# Fitting a nanobody to the helices of a DUF4936 protein

The site on this bacterial DUF4936 domain-containing protein poses a problem of mixed chemistry. One helix carries acidic side chains near one end, basic ones near the other and neutral polar groups between them. Beside it lie methionine, leucine and isoleucine side chains. A binder has to cover this nonpolar surface while finding partners for the polar groups it takes away from water.

Target sequence: MPDSDTSLTSRGQKTAFIWYHADAQLIDVLQTWVGQMGQTLNIPSRLMVRSQPERTTFMEIYEASGSIGLEDILESIERNAAKQPWFAQLQSSRKAEIFVEVQAQATPSAS

Starting nanobody (VHH) sequence: QVQLQESGGGLVQAGGSLRLSCAASGNISSFPAVGWYRQAPGKEREFVAAIFRRGSTNYADSVKGRFTISRDNAKNTVYLQMNSLKPEDTAVYYCASDLTDYWGQGTQVTVSS

Predicted structure:
Amino acid sequence: MPDSDTSLTSRGQKTAFIWYHADAQLIDVLQTWVGQMGQTLNIPSRLMVRSQPERTTFMEIYEASGSIGLEDILESIERNAAKQPWFAQLQSSRKAEIFVEVQAQATPSAS
Amino acid sequence: QVQLQESGGGLVQAGGSLRLSCAASGNISSFPAVGWYRQAPGKEREFVAAIFRRGSTNYADSVKGRFTISRDNAKNTVYLQMNSLKPEDTAVYYCASDLTDYWGQGTQVTVSS
């Protein structure tokens, strides 16, 4: 029988978030970059942006299912990011975090 | 500059097996990832499988359970074991290191029905 803690971390959707600050003019090149990485790694990817008066924050999102080692995938992404022409234009370091999606429980039929 | 050489392709009947090899000129264990991709005539190149530095693997849905990627650091080589081959697996197979622009010459795999 699966343990509740081990079951959540080993079975849920794993998602990597990589966030940093950069000029909003980089939106198109970063979107192309994220799409390129998703295709190359065969994982869903998307880019989100948050605009504030003094800075713009980007978040790259990469999703993998099951036993895929996102730490390994992140190493590949970060090595390739360091080679990109836009890398020196970032206004902060790239900060990576991995989360496991908590699975929704079946919705009760009555409330 | 890293050089990669694919080998092991050929003609095989459906249901058969082949093992592809990707030999590297540099230390293969120094790459965070090595991947296999394929391109059939008239189609875009598609992901097949990848193996990462810490040993995790990723597979395209179309090949899961039939293909196995592995690495032999002593031989500086990454392998793709292809079992239960289907005609739709017919393609030129390329290996690539670390998601880079460099690709080998490719090795042809032809699966006859």

All structures and binding outcomes here come from computation, and none has been measured. Residues are numbered sequentially along each chain, not by an antibody scheme.

At the start, the binder's CDR2 loop sets Phe52 against target Leu41, Asp72 and Ile73, while its Arg53 and Arg54 face the acidic end of the helix. In CDR3, Asp98 pairs with target Arg79 and Lys83, and Leu99 spans two target helices. Each design makes substitutions in the running best, which is initially this nanobody.

## Ala33 to Tyr and Leu99 to Asp

The bottom line on Ala33 to Tyr with Leu99 to Asp is that predicted binding is about unchanged. Leu99 lies against target Met37, Thr40, Leu41, Ser76 and Asn80, and aspartate trades this packing for a salt bridge to target Lys83. In CDR1, Ala33 only grazes target Ser76, whereas tyrosine covers Thr40, Leu41 and Ser76. The ring may make up for the missing leucine. Neither substitution is kept.

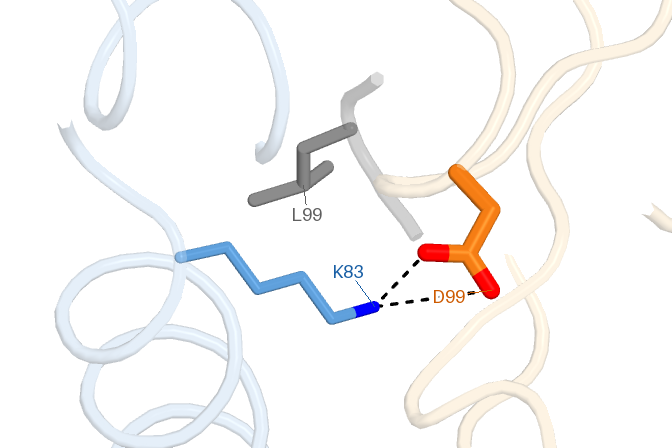
Leu99 to Asp near target Lys83, with the old binder laid onto the new pose, the old side chain in gray, the new in orange and the target in blue. Dashes in these pictures mark polar contacts in a single prediction; the discussion ignores those that don't recur across predictions.

## Phe52 to Asn and Asp98 to Ser

Phe52 to Asn with Asp98 to Ser is predicted to strongly disfavor complex formation. The pair removes the ring resting on target Leu41, Asp72 and Ile73, along with the charge that engages target Arg79 and Lys83. No reliable bound structure emerges, so the new contacts are unknown, and either loss could be responsible.

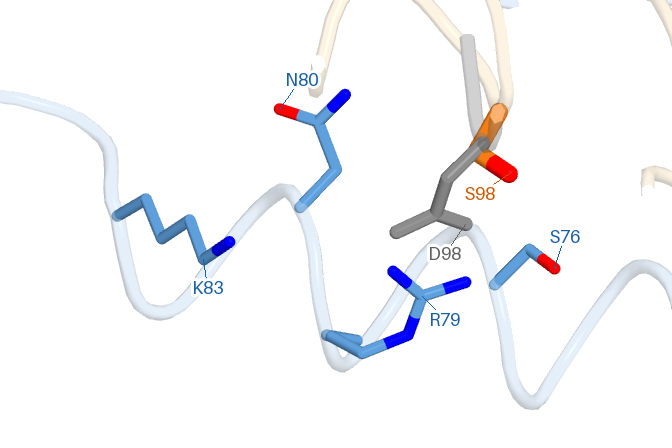
Asp98 to Ser, with target Ser76, Arg79, Asn80 and Lys83.

## Ser56 to Leu and Asn58 to Leu

Carrying Ser56 to Leu and Asn58 to Leu, the modelled complex appears far less stable than the running best. In CDR2, Ser56 hydrogen-bonds to target Asp72, while Asn58 bonds to the backbone of target Leu41 and touches Ile68. Leucine side chains can make neither bond, which may be why this variant cannot be placed with confidence.

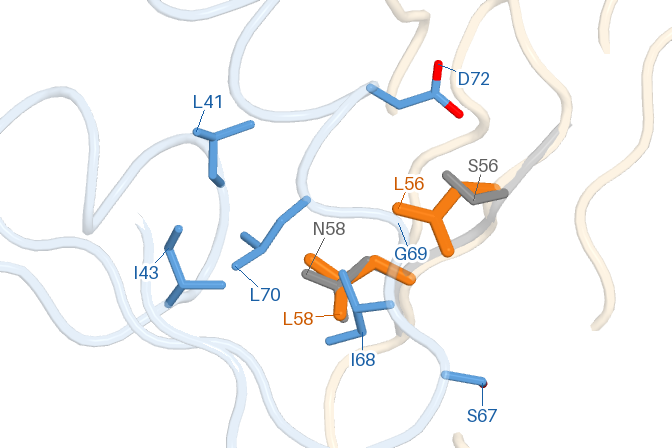
Ser56 to Leu and Asn58 to Leu laid onto the earlier pose, near target Leu41, Ile68, Gly69 and Asp72.

## Asn58 to Asp and Asp101 to Glu

With Asn58 to Asp and Asp101 to Glu, predicted affinity is much lower than that of the running best. Aspartate resembles asparagine in shape but lacks its hydrogen-bond donor, which could break the link to the backbone of target Leu41. Binder Asp101 has no consistent contact at this stage. With no dependable pose, the two effects cannot be separated.

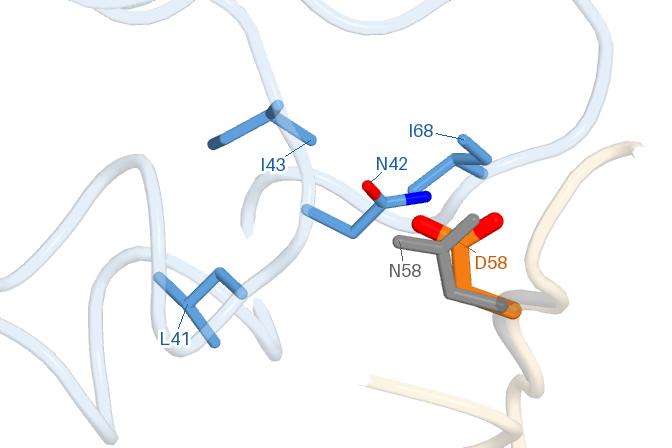
Asn58 to Asp laid onto the earlier pose, with target Leu41, Asn42, Ile43 and Ile68.

## Ser56 to Lys

For Ser56 to Lys, the bottom line is poorer predicted binding. Lysine gives up the serine's hydrogen bond to target Asp72 and lies along Ile68 and Gly69, forming no salt bridge. Binder Thr100 gains a bond to target Asn80, but binder Phe52 loses contact with target Leu41. A long side chain may fit badly here, even when its charge looks suitable.

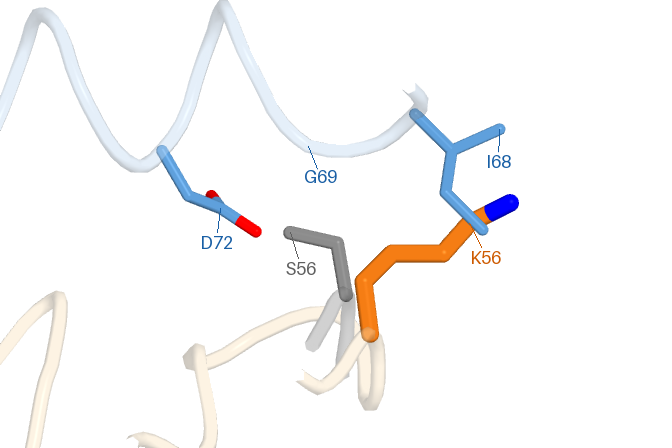
Ser56 to Lys, with target Ile68, Gly69 and Asp72.

## Arg54 to Leu and Leu99 to Arg

Arg54 to Leu with Leu99 to Arg is expected to weigh heavily against complex formation. The first removes the charge behind salt bridges to target Asp72 and Glu75. The second puts a charge where leucine meets target Met37 and Leu41. Both are plausible mismatches, though the bound arrangement is too uncertain to confirm either.

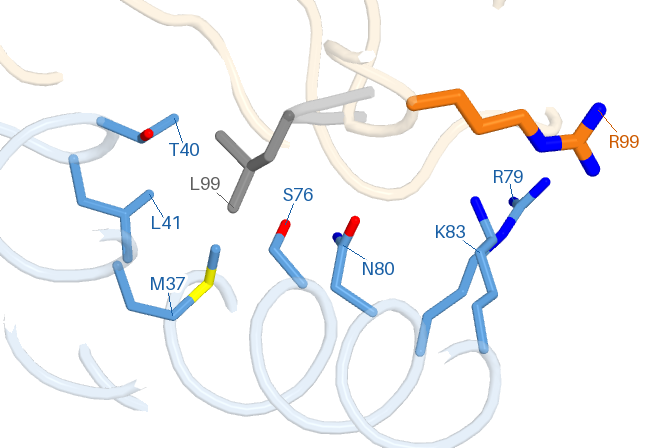
Leu99 to Arg laid onto the earlier pose, near target Met37, Thr40, Leu41, Ser76 and Asn80.

## Arg54 to Tyr and Asp98 to Gly

Carrying Arg54 to Tyr and Asp98 to Gly, the computed complex appears much less stable than the running best. These positions can no longer form salt bridges with target Asp72 and Glu75 at one end of the helix, or Arg79 and Lys83 at the other. Losing charge pairing at both ends may explain why no convincing pose is found.

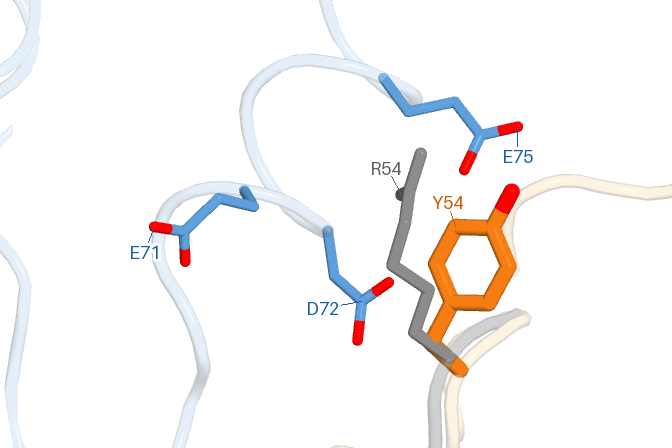
Arg54 to Tyr, with target Glu71, Asp72 and Glu75.

## Arg54 to His and Thr100 to Tyr

The variant with Arg54 to His and Thr100 to Tyr has lower predicted affinity than the running best. Histidine still touches and hydrogen-bonds to target Asp72, but the arginine's salt bridges disappear. Thr100 only brushes target Asn80, whereas tyrosine packs against target Thr40 and bonds to it. The added contact may be too little to offset the lost charge, or may carry its own cost. The starting nanobody remains the running best.

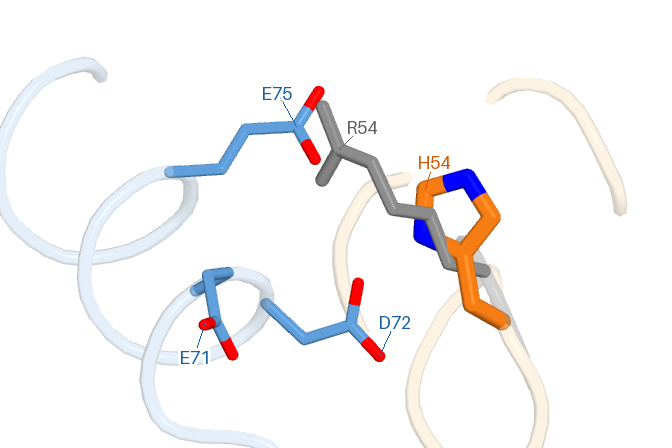
Arg54 to His, with target Glu71, Asp72 and Glu75.

## Ala33 to Ile and Phe52 to Tyr

The bottom line on Ala33 to Ile with Phe52 to Tyr is improved predicted binding. Isoleucine reaches target Ile73 and Ser76, where alanine makes hardly any contact. Tyr52 stays on target Asp72 and Ile73 while exchanging Leu41 for Ile68 and Gly69. Nearby, the backbone of binder Arg53 gains a bond to target Asp72, and binder Ser56 switches from Asp72 to the Gly69 backbone. Fuller coverage of the helix may be the benefit, though neither substitution is tested alone. Both are carried forward.

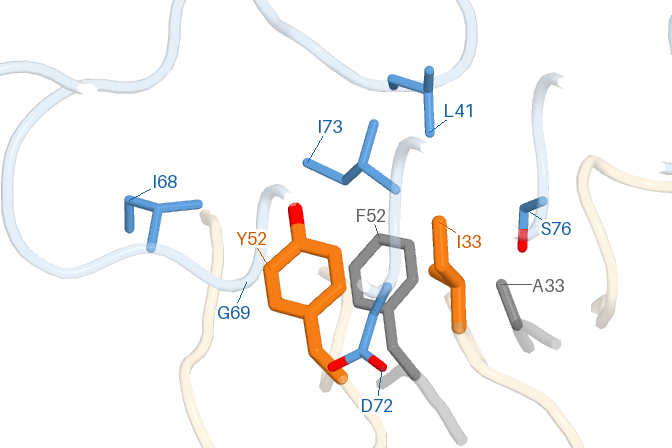
Phe52 to Tyr and Ala33 to Ile, with target Leu41, Ile68, Gly69, Asp72, Ile73 and Ser76.

## Ile33 to Asp and Gly55 to Arg

Ile33 to Asp with Gly55 to Arg is predicted to favor complex formation. Aspartate replaces packing on target Ile73 and Ser76 with a hydrogen bond to Ser76, whose hydroxyl is a natural partner for a carboxylate. Gly55 has no lasting contact, and arginine only skims target Asp72. Meanwhile, binder Tyr52 gains target Leu41 and Ser76, and binder Arg54 recovers a salt bridge to target Glu75 lost in the previous design. Some of the gain may therefore be indirect. This becomes the running best.

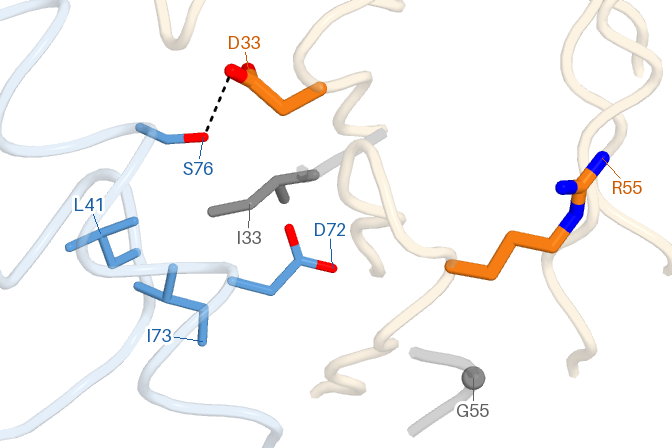
Ile33 to Asp and Gly55 to Arg, with target Leu41, Asp72, Ile73 and Ser76.

## Arg54 to Gln and Tyr59 to Asp

Carrying Arg54 to Gln and Tyr59 to Asp, the modelled complex appears far less stable than the running best. Glutamine keeps the backbone bond and packing at target Asp72 but loses the salt bridge to Glu75. Position 59 loses a faint contact with target Asn42. Both substitutions make CDR2 less positive, which probably suits the acidic patch poorly.

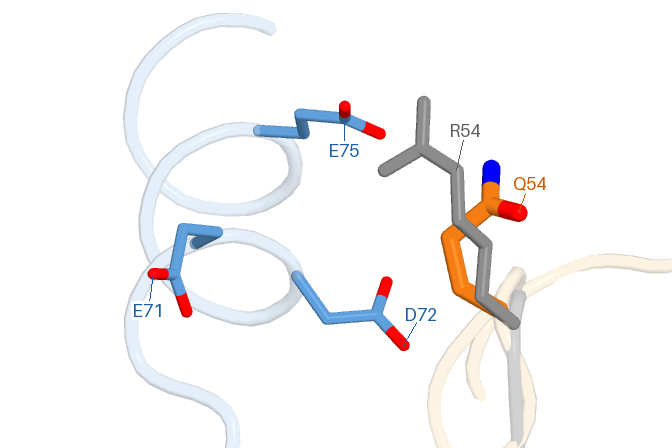
Arg54 to Gln, with target Glu71, Asp72 and Glu75.

## Leu99 to Phe

With Leu99 to Phe, computed affinity falls far below that of the running best. Leucine now contacts target Met37, Ser76 and Asn80, whereas the ring sits on Thr40, Leu41 and Ser76. Across the interface, binder Arg53, Arg54 and Ser56 lose their backbone bonds to target Asp72. The bulkier, flat side chain seems to shift the whole binder at the expense of CDR2.

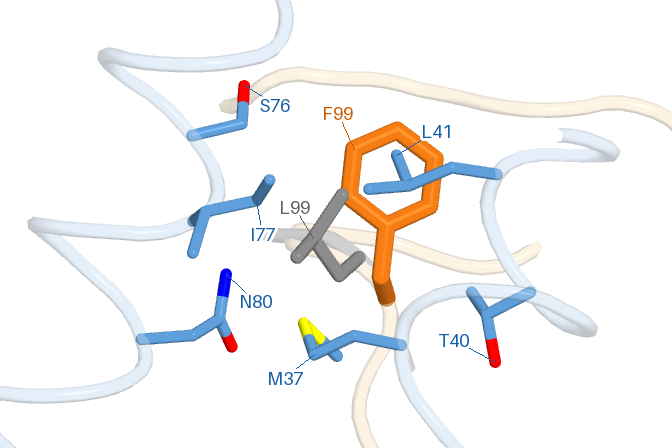
Leu99 to Phe, with target Met37, Thr40, Leu41, Ser76, Ile77 and Asn80.

## Asp33 to Tyr and Arg54 to Tyr

Asp33 to Tyr with Arg54 to Tyr comes down to much poorer predicted binding. Position 33 trades its hydrogen bond to target Ser76 for packing on Leu41, and binder Tyr52 loses contact with both, suggesting that the rings compete for space. Tyr54 scarcely reaches target Asp72 and lacks the arginine's backbone bond and salt bridge.

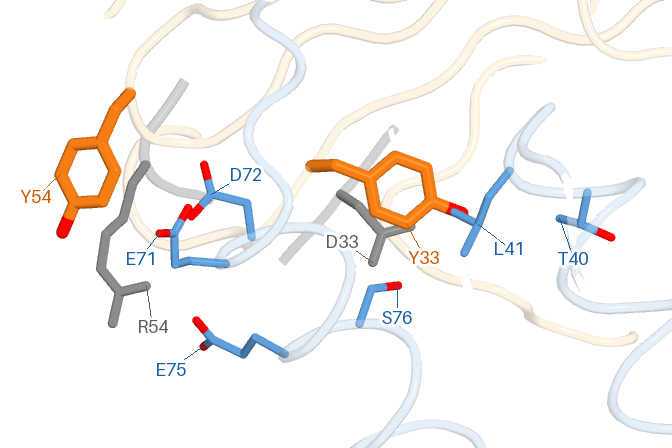
Arg54 to Tyr and Asp33 to Tyr, near target Leu41, Asp72, Glu75 and Ser76.

## Thr100 to Gly

Thr100 to Gly is expected to favor complex formation. Threonine by now rests on target Thr40, and glycine leaves only a trace of that contact. Its neighbors benefit, however: the backbone of binder Asp98 bonds to target Asn80, and binder Leu99 reaches target Ile77. Glycine's small size and backbone freedom probably let CDR3 settle against the helix. The substitution joins the running best.

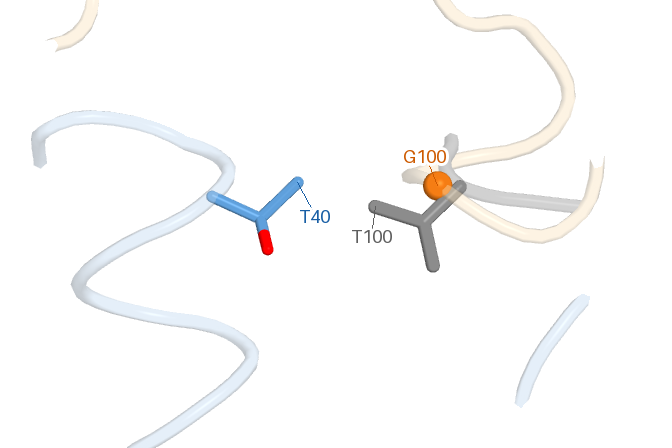
Thr100 to Gly beside target Thr40.

## Asn58 to Leu

Carrying Asn58 to Leu, the predicted complex appears much less stable than the running best. Leucine is similar in size and preserves the contact with target Ile68, but loses the hydrogen bond to the Leu41 backbone. This lone substitution suggests that the amide matters, in agreement with the earlier pairs that place leucine or aspartate here.

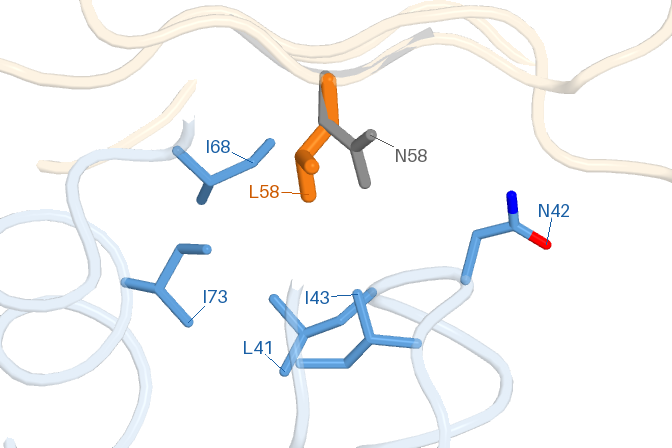
Asn58 to Leu, with target Leu41, Asn42, Ile43, Ile68 and Ile73.

## Ser56 to Thr and Asp98 to Tyr

With Ser56 to Thr and Asp98 to Tyr, modelled affinity is far lower than that of the running best. Ser56 now bonds to target Asp72 through both backbone and side chain, and threonine preserves this while also touching Gly69. Tyr98 lies against target Asn80 but loses the backbone bond to it. Salt bridges from binder Arg53 to target Glu75 and from binder Asp101 to target Lys83 also vanish. Extra bulk at either position could be the cause.

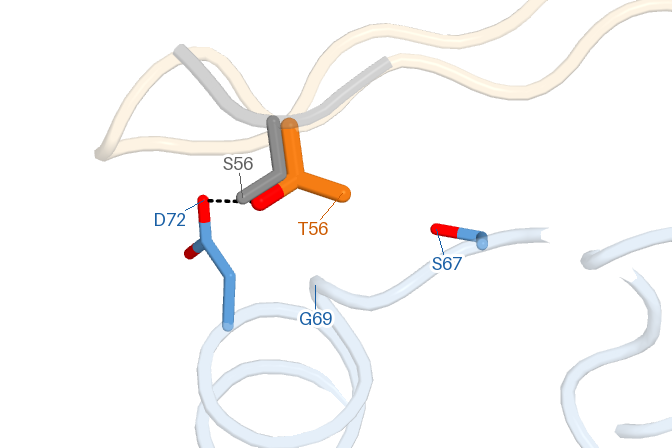
Ser56 to Thr, with target Ser67, Gly69 and Asp72.

## Arg55 to Lys

The bottom line on Arg55 to Lys is much poorer predicted binding. In the running best, the Arg55 backbone bonds to target Asp72. Lysine hardly meets that residue, and binder Ser56 loses its own backbone bond to it. Since the charge is unchanged, loop shape is a likelier cause, although the contacts do not reveal why arginine supports it better.

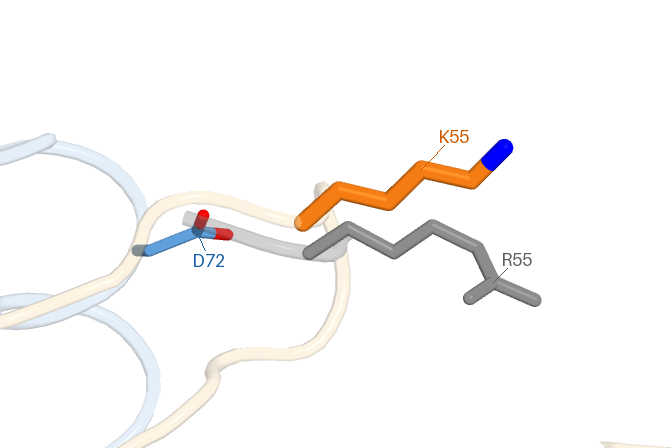
Arg55 to Lys beside target Asp72.

## Arg54 to Asn

Arg54 to Asn is predicted to strongly disfavor complex formation. Asparagine retains the backbone bond to target Asp72 but loses the packing there and the salt bridge to Glu75. Binder Arg53 picks up a salt bridge to target Asp72, while binder Tyr52 leaves target Leu41 and Ser76. Arginine's combination of reach and charge seems important, which fits every replacement tried here.

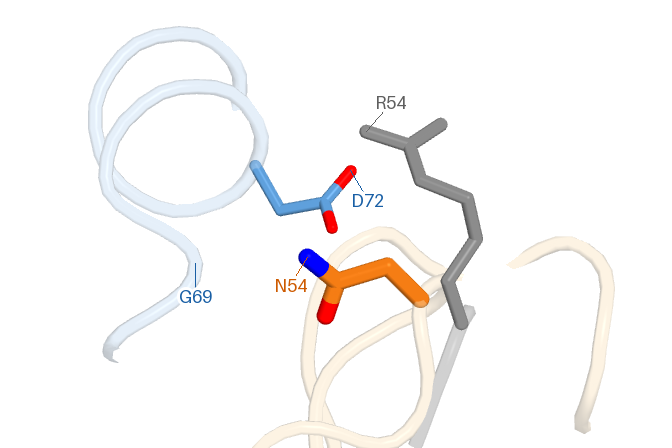
Arg54 to Asn near target Gly69 and Asp72, with the old binder laid onto the new pose.

## The final design

The best design overall combines Ala33 to Asp, Phe52 to Tyr, Gly55 to Arg and Thr100 to Gly. It is predicted to bind far better than the starting nanobody, and its interface is modelled with confidence.

Final sequence: QVQLQESGGGLVQAGGSLRLSCAASGNISSFPDVGWYRQAPGKEREFVAAIYRRRSTNYADSVKGRFTISRDNAKNTVYLQMNSLKPEDTAVYYCASDLGDYWGQGTQVTVSS

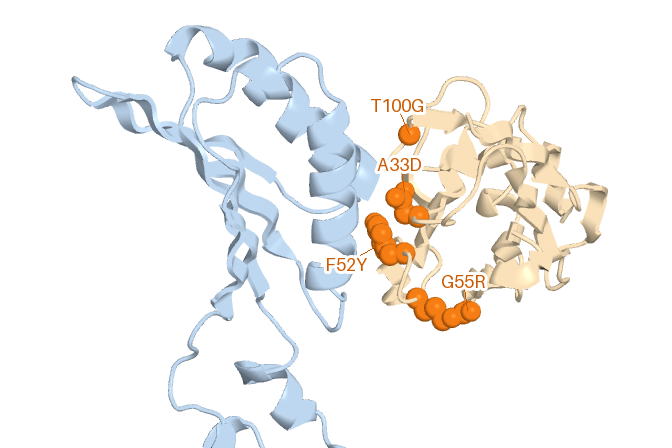
The whole final complex, with the target in pale blue, the binder in pale orange and side chains that differ from the start as orange spheres.

## What this target wants from a binder

At the acidic end of the helix, the predictions favor a CDR2 loop whose backbone, from Arg53 through Ser56, hydrogen-bonds to target Asp72. They favor arginine at binder positions 53 and 54 to pair with target Glu75, arginine at 55 and a small serine at 56.

In the middle, they favor binder Tyr52 over target Leu41 and Ile73, and binder Asp33 bonded to target Ser76, though each arrives as part of a pair. Binder Asn58 supplies an amide for the target Leu41 backbone, while the untested framework residues Tyr37 and Phe47 cover target Thr40 through Asn42. In CDR3, the preference is for leucine at 99 between the helices and glycine at 100, with the Asp98 backbone and Asp101 engaging target Asn80, and Asp101 also pairing with target Lys83.

The predictions argue against removing the charge at binder position 54 or the amide at 58, against lysine at 55 or 56, and against phenylalanine at 99. Even a conservative substitution is best avoided if it pulls the CDR2 backbone away from target Asp72.